Antibody Fv variants against bacterial fluoroacetyl-CoA thioesterase

Target, fluoroacetyl-CoA thioesterase: MHIPVGVSATKTWTVTRELTIARVDDRLPAVLATPMMIYLMEIAAAEAIQPYLPEGWISVGISVAVRHLAATPVGMTVTARAEVVAVDERSVTFSVEAYDEREKIGEGTHARAPIELARFLHRLAVKTPPETA

Starting Fv: VH: QVQLVQSGAEVKKPGSSVKVSCKASGYTADKDYASWVRQAPGQGLEYLGYINLDDGFTNYNDKFKGRVTITADKSTSTAYMELSSLRSEDTAVYYCARLLMYEDGSSSMVWGQGTMVTVSS VL: DVVMTQSPLSLPVTLGQPASISCRSSQSLQVSGFVIFLYWFQQRPGQSPRRLIKKGSIRQSGVPDRFSGSGSGTDFTLKISRVEAEDVGVYYCMQNMGSPETFGQGTKLEIK

Co-folded model of the target and the binder:
Amino acid sequence: MHIPVGVSATKTWTVTRELTIARVDDRLPAVLATPMMIYLMEIAAAEAIQPYLPEGWISVGISVAVRHLAATPVGMTVTARAEVVAVDERSVTFSVEAYDEREKIGEGTHARAPIELARFLHRLAVKTPPETA
Amino acid sequence: QVQLVQSGAEVKKPGSSVKVSCKASGYTADKDYASWVRQAPGQGLEYLGYINLDDGFTNYNDKFKGRVTITADKSTSTAYMELSSLRSEDTAVYYCARLLMYEDGSSSMVWGQGTMVTVSS
Amino acid sequence: DVVMTQSPLSLPVTLGQPASISCRSSQSLQVSGFVIFLYWFQQRPGQSPRRLIKKGSIRQSGVPDRFSGSGSGTDFTLKISRVEAEDVGVYYCMQNMGSPETFGQGTKLEIK
């Protein structure tokens, strides 16, 4: 496989209440939750490289180092952009950013590992919960 | 053009084993997978398992895991499927399908002609 | 095992008319919101199967554009915009997300 440095993708959501920290507790502000901004960045990163992966392969996240710089209320759109900045044998490193309609709201780095899904699931299947008596 | 040739039809007794081969030629691929699928007379398709010819990794349908063994010889681009402890319900056409992935990111899937295995006493 | 359920199982069609085949999986075949592990196969009478559609919607090379695949999650559809005589055969959906790979029961398309 060959994944070009500089390849990128974007992903856009409209912020709904389910994407906000108020989903956890109604007394919290209805603003985009940090994990959901990160998830949007991950989706953009995965989309950017998926065309370069072999059939039956996907990528999985291995690291995230991100700052959430500004709040975004329900009803606004958020766009994440991911761009490949480094590729090595086992991982792809991305620059990630997110914007709402007014400003940059997040930035950082993210790394993903290409994996053969069937092989990954095979390895996962041997990892079972501890047996209960 | 990729050519896939399977070994010839076999008639077997219950309790015996059969080994079907699947040789590919006419290609140069980055990755090469061989899947085995069977079809009983008048029935649908049933998956048995696959092998990655590049590194020998196999994955089996648990229904057959104790009876099916899939192997390969990378130097001849040949995959093999062996089914042991044969029963009459194992009577089927056994297909090999090769998934070939090329350096340019493209892929192709080619099916063999099928191998009839008849299990009767 | 992931159960693949096709409907209809028998599909008589008049030449030149559209045909539509439904496939439903017992679990989502969609990973990361966009990667789809659903495939369509055609088996003409007396022939080996061939793959028509990969990844839910991408036609294999050499497959006529009258064939199209669509759907997401657990619900998928194969459409033939204008059925031709050469389209007679059995159509299977297949998933390769869950182990083992599993096929639907097949849909027999015939000209009435």

Antibody residues are marked HC (heavy chain) or LC (light chain) and numbered sequentially along each chain; unmarked residues belong to the target. All structures and outcomes were computed, not measured, with each edit's effect inferred from the modelled interface.

At one side of the site, LC Phe34, LC Val35 and LC Phe37 in CDR-L1 covered the target helix around Ala46 and Gln50 and the strand at Ile58. CDR-H3 met the loop at Pro54 and Glu55, where LC Arg51 added a salt bridge. HC Tyr33 hydrogen-bonded to Glu116, and CDR-H2 faced the helix bearing Ala118, Arg119 and His122. Each variant was built on the current lead, initially this starting Fv.

HC p.Asp55Thr with HC p.Phe57Gly was predicted to diminish binding. In CDR-H2, the aspartate had formed a salt bridge with Arg119, while the phenylalanine lay against Arg119 and His122. The variant could not be placed reliably on the target, plausibly because both the charge and the ring were gone.

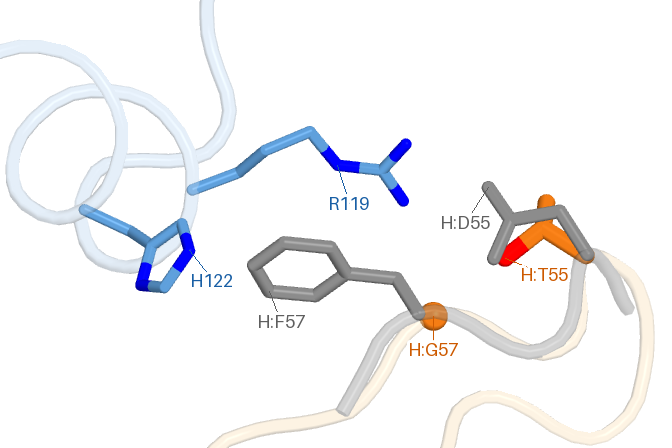
HC p.Phe57Gly and HC p.Asp55Thr overlaid on the earlier pose near Arg119 and His122, with old side chains gray, new ones orange and target residues blue. The close-ups each come from a single predicted structure, whose polar contacts are dashed; the description keeps to bonds found in a majority of the models.

Combining HC p.Phe57Met with HC p.Ser107Asp was expected to reduce affinity. No dependable pose emerged. The edits removed the ring beside Arg119 and His122 and replaced a CDR-H3 serine, hydrogen-bonded to Glu55, with an acid that might repel that glutamate.

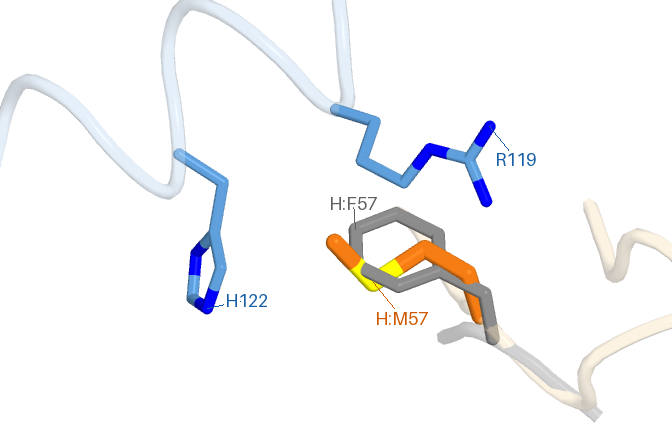
HC p.Phe57Met beside Arg119 and His122.

HC p.Phe57Tyr with HC p.Asn59Val was computed to be favorable. Tyrosine preserved aromatic packing against Arg119 and added a hydrogen bond to His122. Valine rested on His122, which the asparagine had only grazed. Either change could have helped, and both entered the current lead.

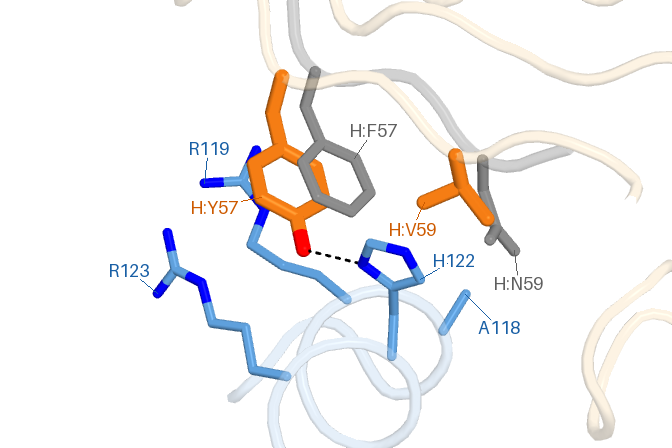
HC p.Phe57Tyr and HC p.Asn59Val near Ala118, Arg119 and His122.

LC p.Ser32Tyr was predicted to boost binding greatly. This CDR-L1 serine had made no lasting contact, whereas tyrosine packed against Ala46 and hydrogen-bonded to Arg112 and the Ser59 backbone. A long ring with a polar tip apparently spanned a gap that serine could not. The edit was kept, although LC Val35 lost contact with Ile58.

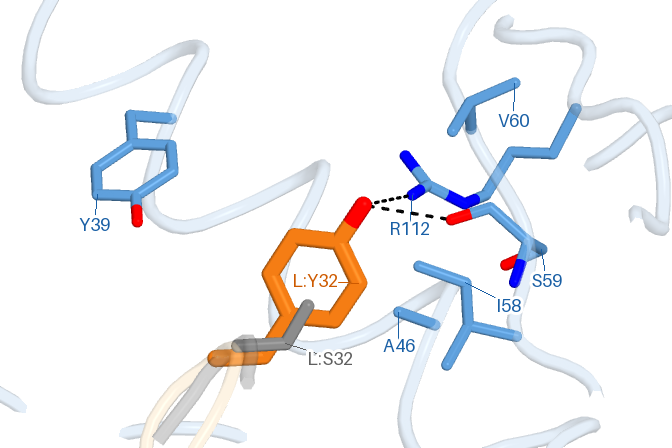
LC p.Ser32Tyr among Ala46, Ile58, Ser59 and Arg112.

A variant carrying HC p.Asn52Trp and LC p.Tyr32His was computed to be strongly unfavorable. Histidine held the Ser59 backbone but lost Ala46 and Arg112. Tryptophan turned a marginal contact with Glu116 into packing and a hydrogen bond, yet HC Tyr33 lost that partner, suggesting competition. Either edit could have been responsible.

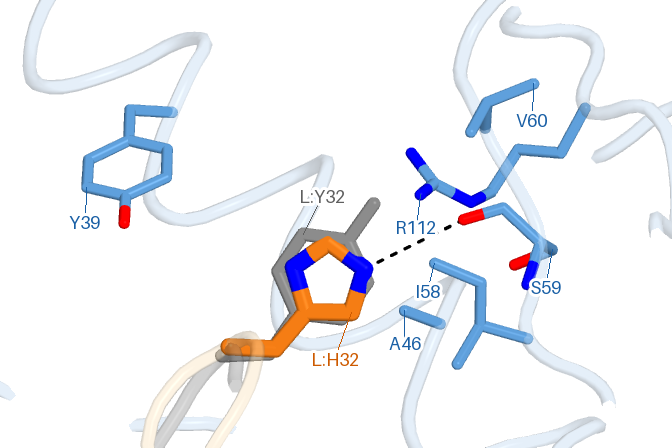
LC p.Tyr32His near Ala46, Ser59 and Arg112.

Together, HC p.Lys31Tyr and LC p.Gly98Gln were expected to enhance affinity. The CDR-H1 tyrosine retained the lysine's packing on Pro54 and added a hydrogen bond to the Met1 backbone, while HC Glu103 newly engaged Met1 and His2. The CDR-L3 glutamine merely brushed Leu121 from a previously unengaged position. The contacts pointed to the target's N-terminus, but neither edit was tested alone. Both were carried forward.

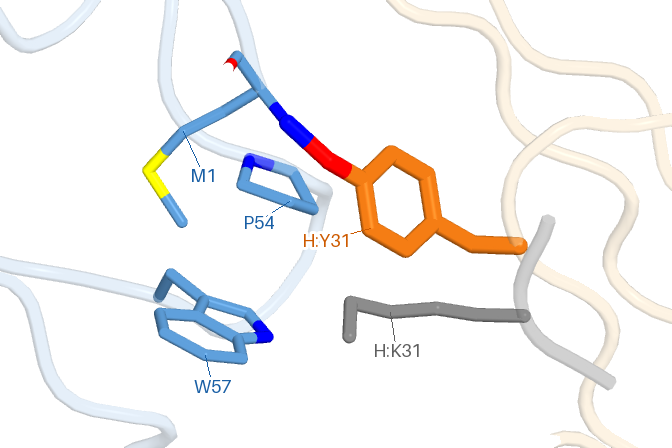
HC p.Lys31Tyr with Met1, Pro54 and Trp57.

HC p.Tyr33Ser with LC p.Ile36Thr was predicted to diminish binding. Serine, probably too short to reach, lost the tyrosine's packing and hydrogen bond at Glu116, and bonds to the Met1 backbone also disappeared. LC position 36 made no stable target contact with either side chain.

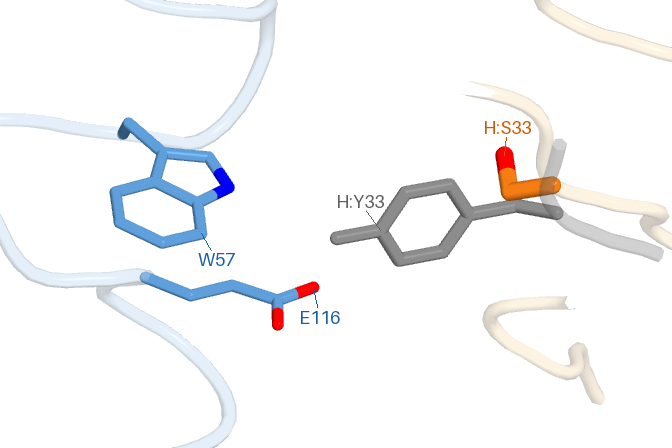
HC p.Tyr33Ser beside Trp57 and Glu116.

Pairing HC p.Met101Arg with LC p.Phe34Tyr was expected to reduce affinity sharply. The CDR-H3 methionine had covered Pro54 and Glu55; arginine engaged Tyr52 instead, and HC Glu103 released the N-terminus. LC Tyr34 gained a hydrogen bond to the Glu47 backbone but lost the phenylalanine's contact with Ala46. The new polar contacts seemingly did not repay what was displaced.

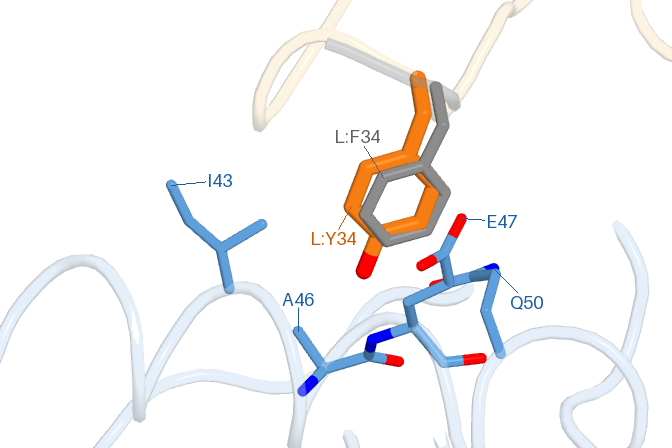
LC p.Phe34Tyr alongside Ile43, Ala46, Glu47 and Gln50.

HC p.Tyr50Ala plus LC p.Val35Tyr was computed to be highly unfavorable. Alanine removed the hydrogen bond that HC Tyr50 made to Glu116 in the current lead. HC Tyr33 also lost Glu116, while HC Tyr31 exchanged its Met1 bond for contacts with Trp57 and Glu116. LC Tyr35 stayed on Gln50 and bonded to the Gly56 backbone, but any benefit appeared outweighed by the rearrangement.

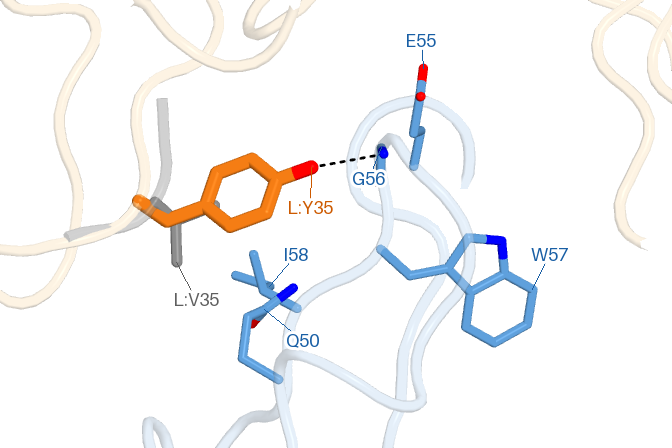
LC p.Val35Tyr near Gln50, Gly56 and Ile58.

HC p.Ser106Lys left predicted binding essentially unchanged. Neither residue at this CDR-H3 position engaged the target consistently, so the added charge apparently found no partner. The edit was not retained.

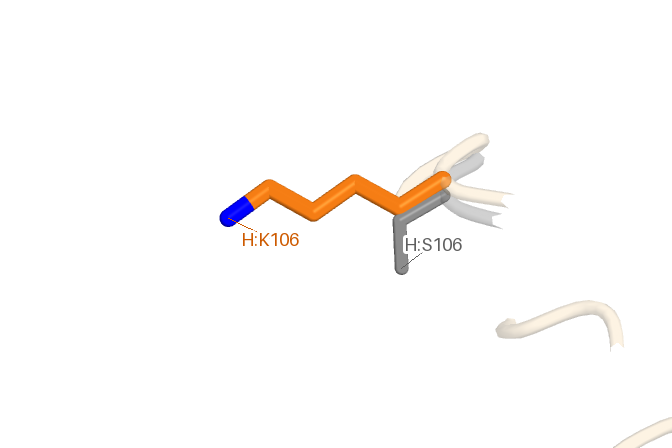
HC p.Ser106Lys, with no target residue close enough to be drawn.

HC p.Asp55Trp with HC p.Glu103Thr was computed to be roughly neutral. Tryptophan gave up the Arg119 salt bridge, and threonine replaced the glutamate's N-terminal contacts with packing on His2. HC Tyr57 lost its His122 bond, but it and HC Tyr50 gained contacts with Glu116, which may have compensated. The current lead stood.

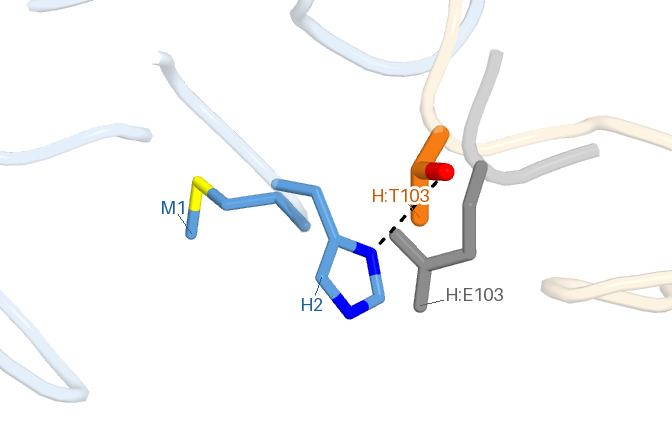
HC p.Glu103Thr beside Met1 and His2.

On its own, HC p.Tyr33Ser was expected to reduce affinity. The position again lost Glu116, the Met1 backbone bonds went, and HC Met101 left Glu55. New light-chain contacts with Ile58 and Glu55 did not appear to make up the difference. The serine could therefore account for the earlier decline seen alongside LC p.Ile36Thr.

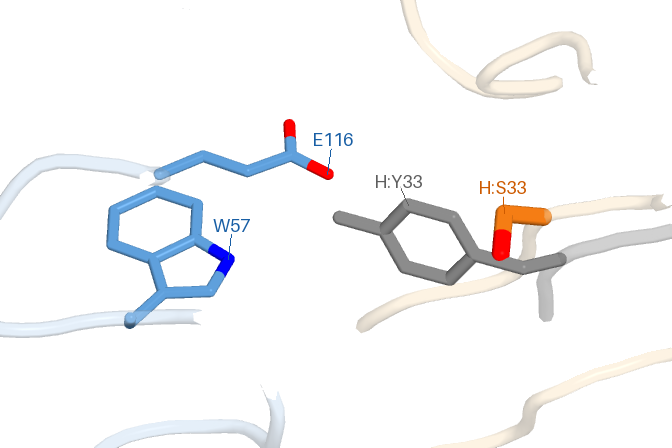
HC p.Tyr33Ser with Trp57 and Glu116.

The adjacent edits LC p.Phe34Ile and LC p.Val35Leu were predicted to diminish binding severely. The phenylalanine had lain across Ala46, Glu47 and Gln50, with the valine also against Gln50. The variant's pose was too uncertain to assign contacts. Since both replacements were hydrophobic, shape probably mattered at this helix.

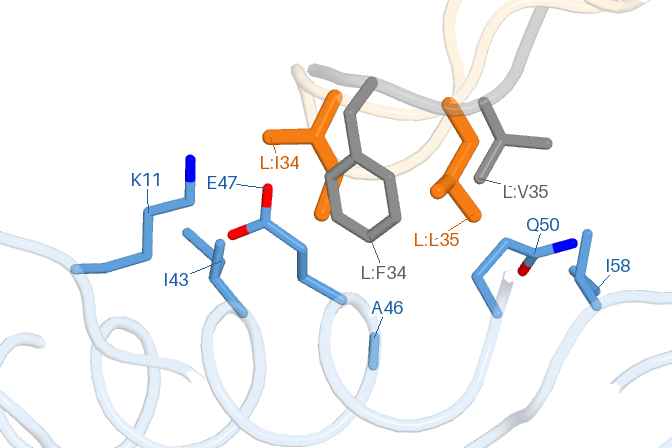
LC p.Phe34Ile and LC p.Val35Leu near Ala46, Glu47, Gln50 and Ile58.

HC p.Val59Asn with LC p.Glu101Phe was predicted to boost binding. The valine no longer had a steady contact in the current lead, and the restored asparagine only skimmed His122. In CDR-L3, phenylalanine replaced an unengaged glutamate and settled against Ala118, whose methyl group suits a nonpolar partner. That packing may have offset the loss of HC Tyr57's bond to His122, though the edits were not separated. Both were kept.

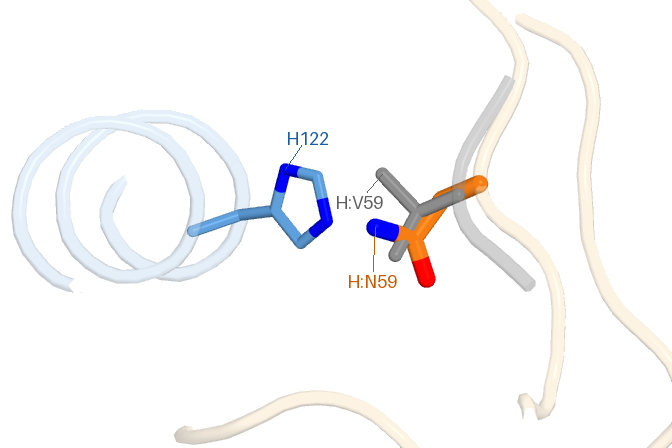
HC p.Val59Asn beside His122.

LC p.Tyr32His with LC p.Lys55Ala was computed to be unfavorable. Histidine this time preserved the contacts with Ala46, Ser59 and Arg112, but lacked the Ile58 packing that tyrosine had acquired. Alanine removed a faint CDR-L2 contact with Glu55. The smaller ring, the lost positive charge near that glutamate, or both may have been the cause.

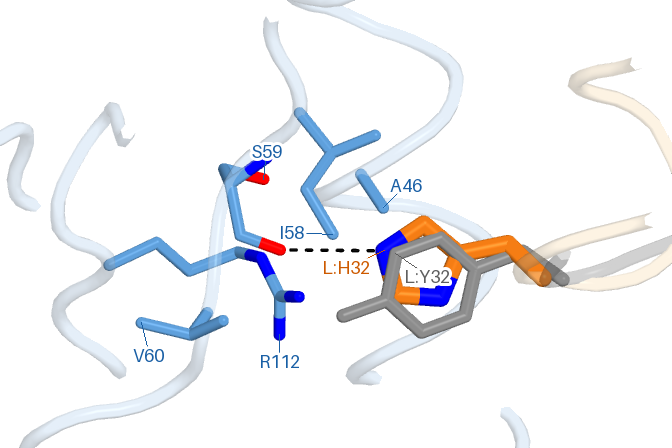
LC p.Tyr32His among Ala46, Ile58, Ser59 and Arg112.

The best design overall carried HC p.Lys31Tyr, HC p.Phe57Tyr, LC p.Ser32Tyr, LC p.Gly98Gln and LC p.Glu101Phe, with HC position 59 back at asparagine. Its interface was modelled with confidence, and it was predicted to bind far better than the starting Fv.

Final Fv: VH: QVQLVQSGAEVKKPGSSVKVSCKASGYTADYDYASWVRQAPGQGLEYLGYINLDDGYTNYNDKFKGRVTITADKSTSTAYMELSSLRSEDTAVYYCARLLMYEDGSSSMVWGQGTMVTVSS VL: DVVMTQSPLSLPVTLGQPASISCRSSQSLQVYGFVIFLYWFQQRPGQSPRRLIKKGSIRQSGVPDRFSGSGSGTDFTLKISRVEAEDVGVYYCMQNMQSPFTFGQGTKLEIK

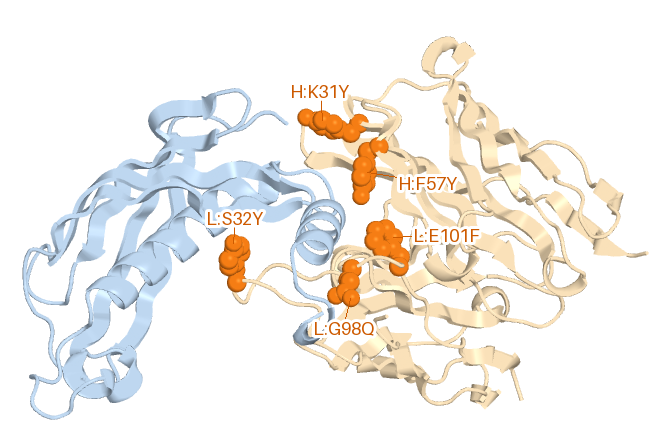
The final complex, with the target pale blue, the Fv pale orange and side chains that differ from the start as orange spheres.

Overall, the predictions favored aromatic side chains, particularly tyrosines able to pack and hydrogen-bond at once. Single edits supported LC Tyr32, reaching Ala46, Ser59 and Arg112, and HC Tyr33 on Glu116. Paired edits gave less direct support for HC Tyr31 at Met1 and Pro54, HC Tyr50 at Glu116, HC Tyr57 at Arg119 and LC Phe101 at Ala118. The preferred designs also kept nonpolar LC Phe34 and LC Val35 against the Gln50 helix, and surrounded Glu55 with packing from HC Met101, a hydrogen bond from HC Ser107 and the positive charge of LC Arg51.

The predictions argued against serine at LC 32 or HC 33. Within pairs, they also disfavored histidine at LC 32, removing the rings at HC 50 or HC 57, tryptophan at HC 52, reshaping LC 34 and LC 35, and placing arginine at HC 101 or aspartate at HC 107. Substitution was tolerated at HC 106, and jointly at HC 55 and HC 103. New contacts tended to be favored when they left the existing hold on Glu55, Glu116 and Ala46 intact.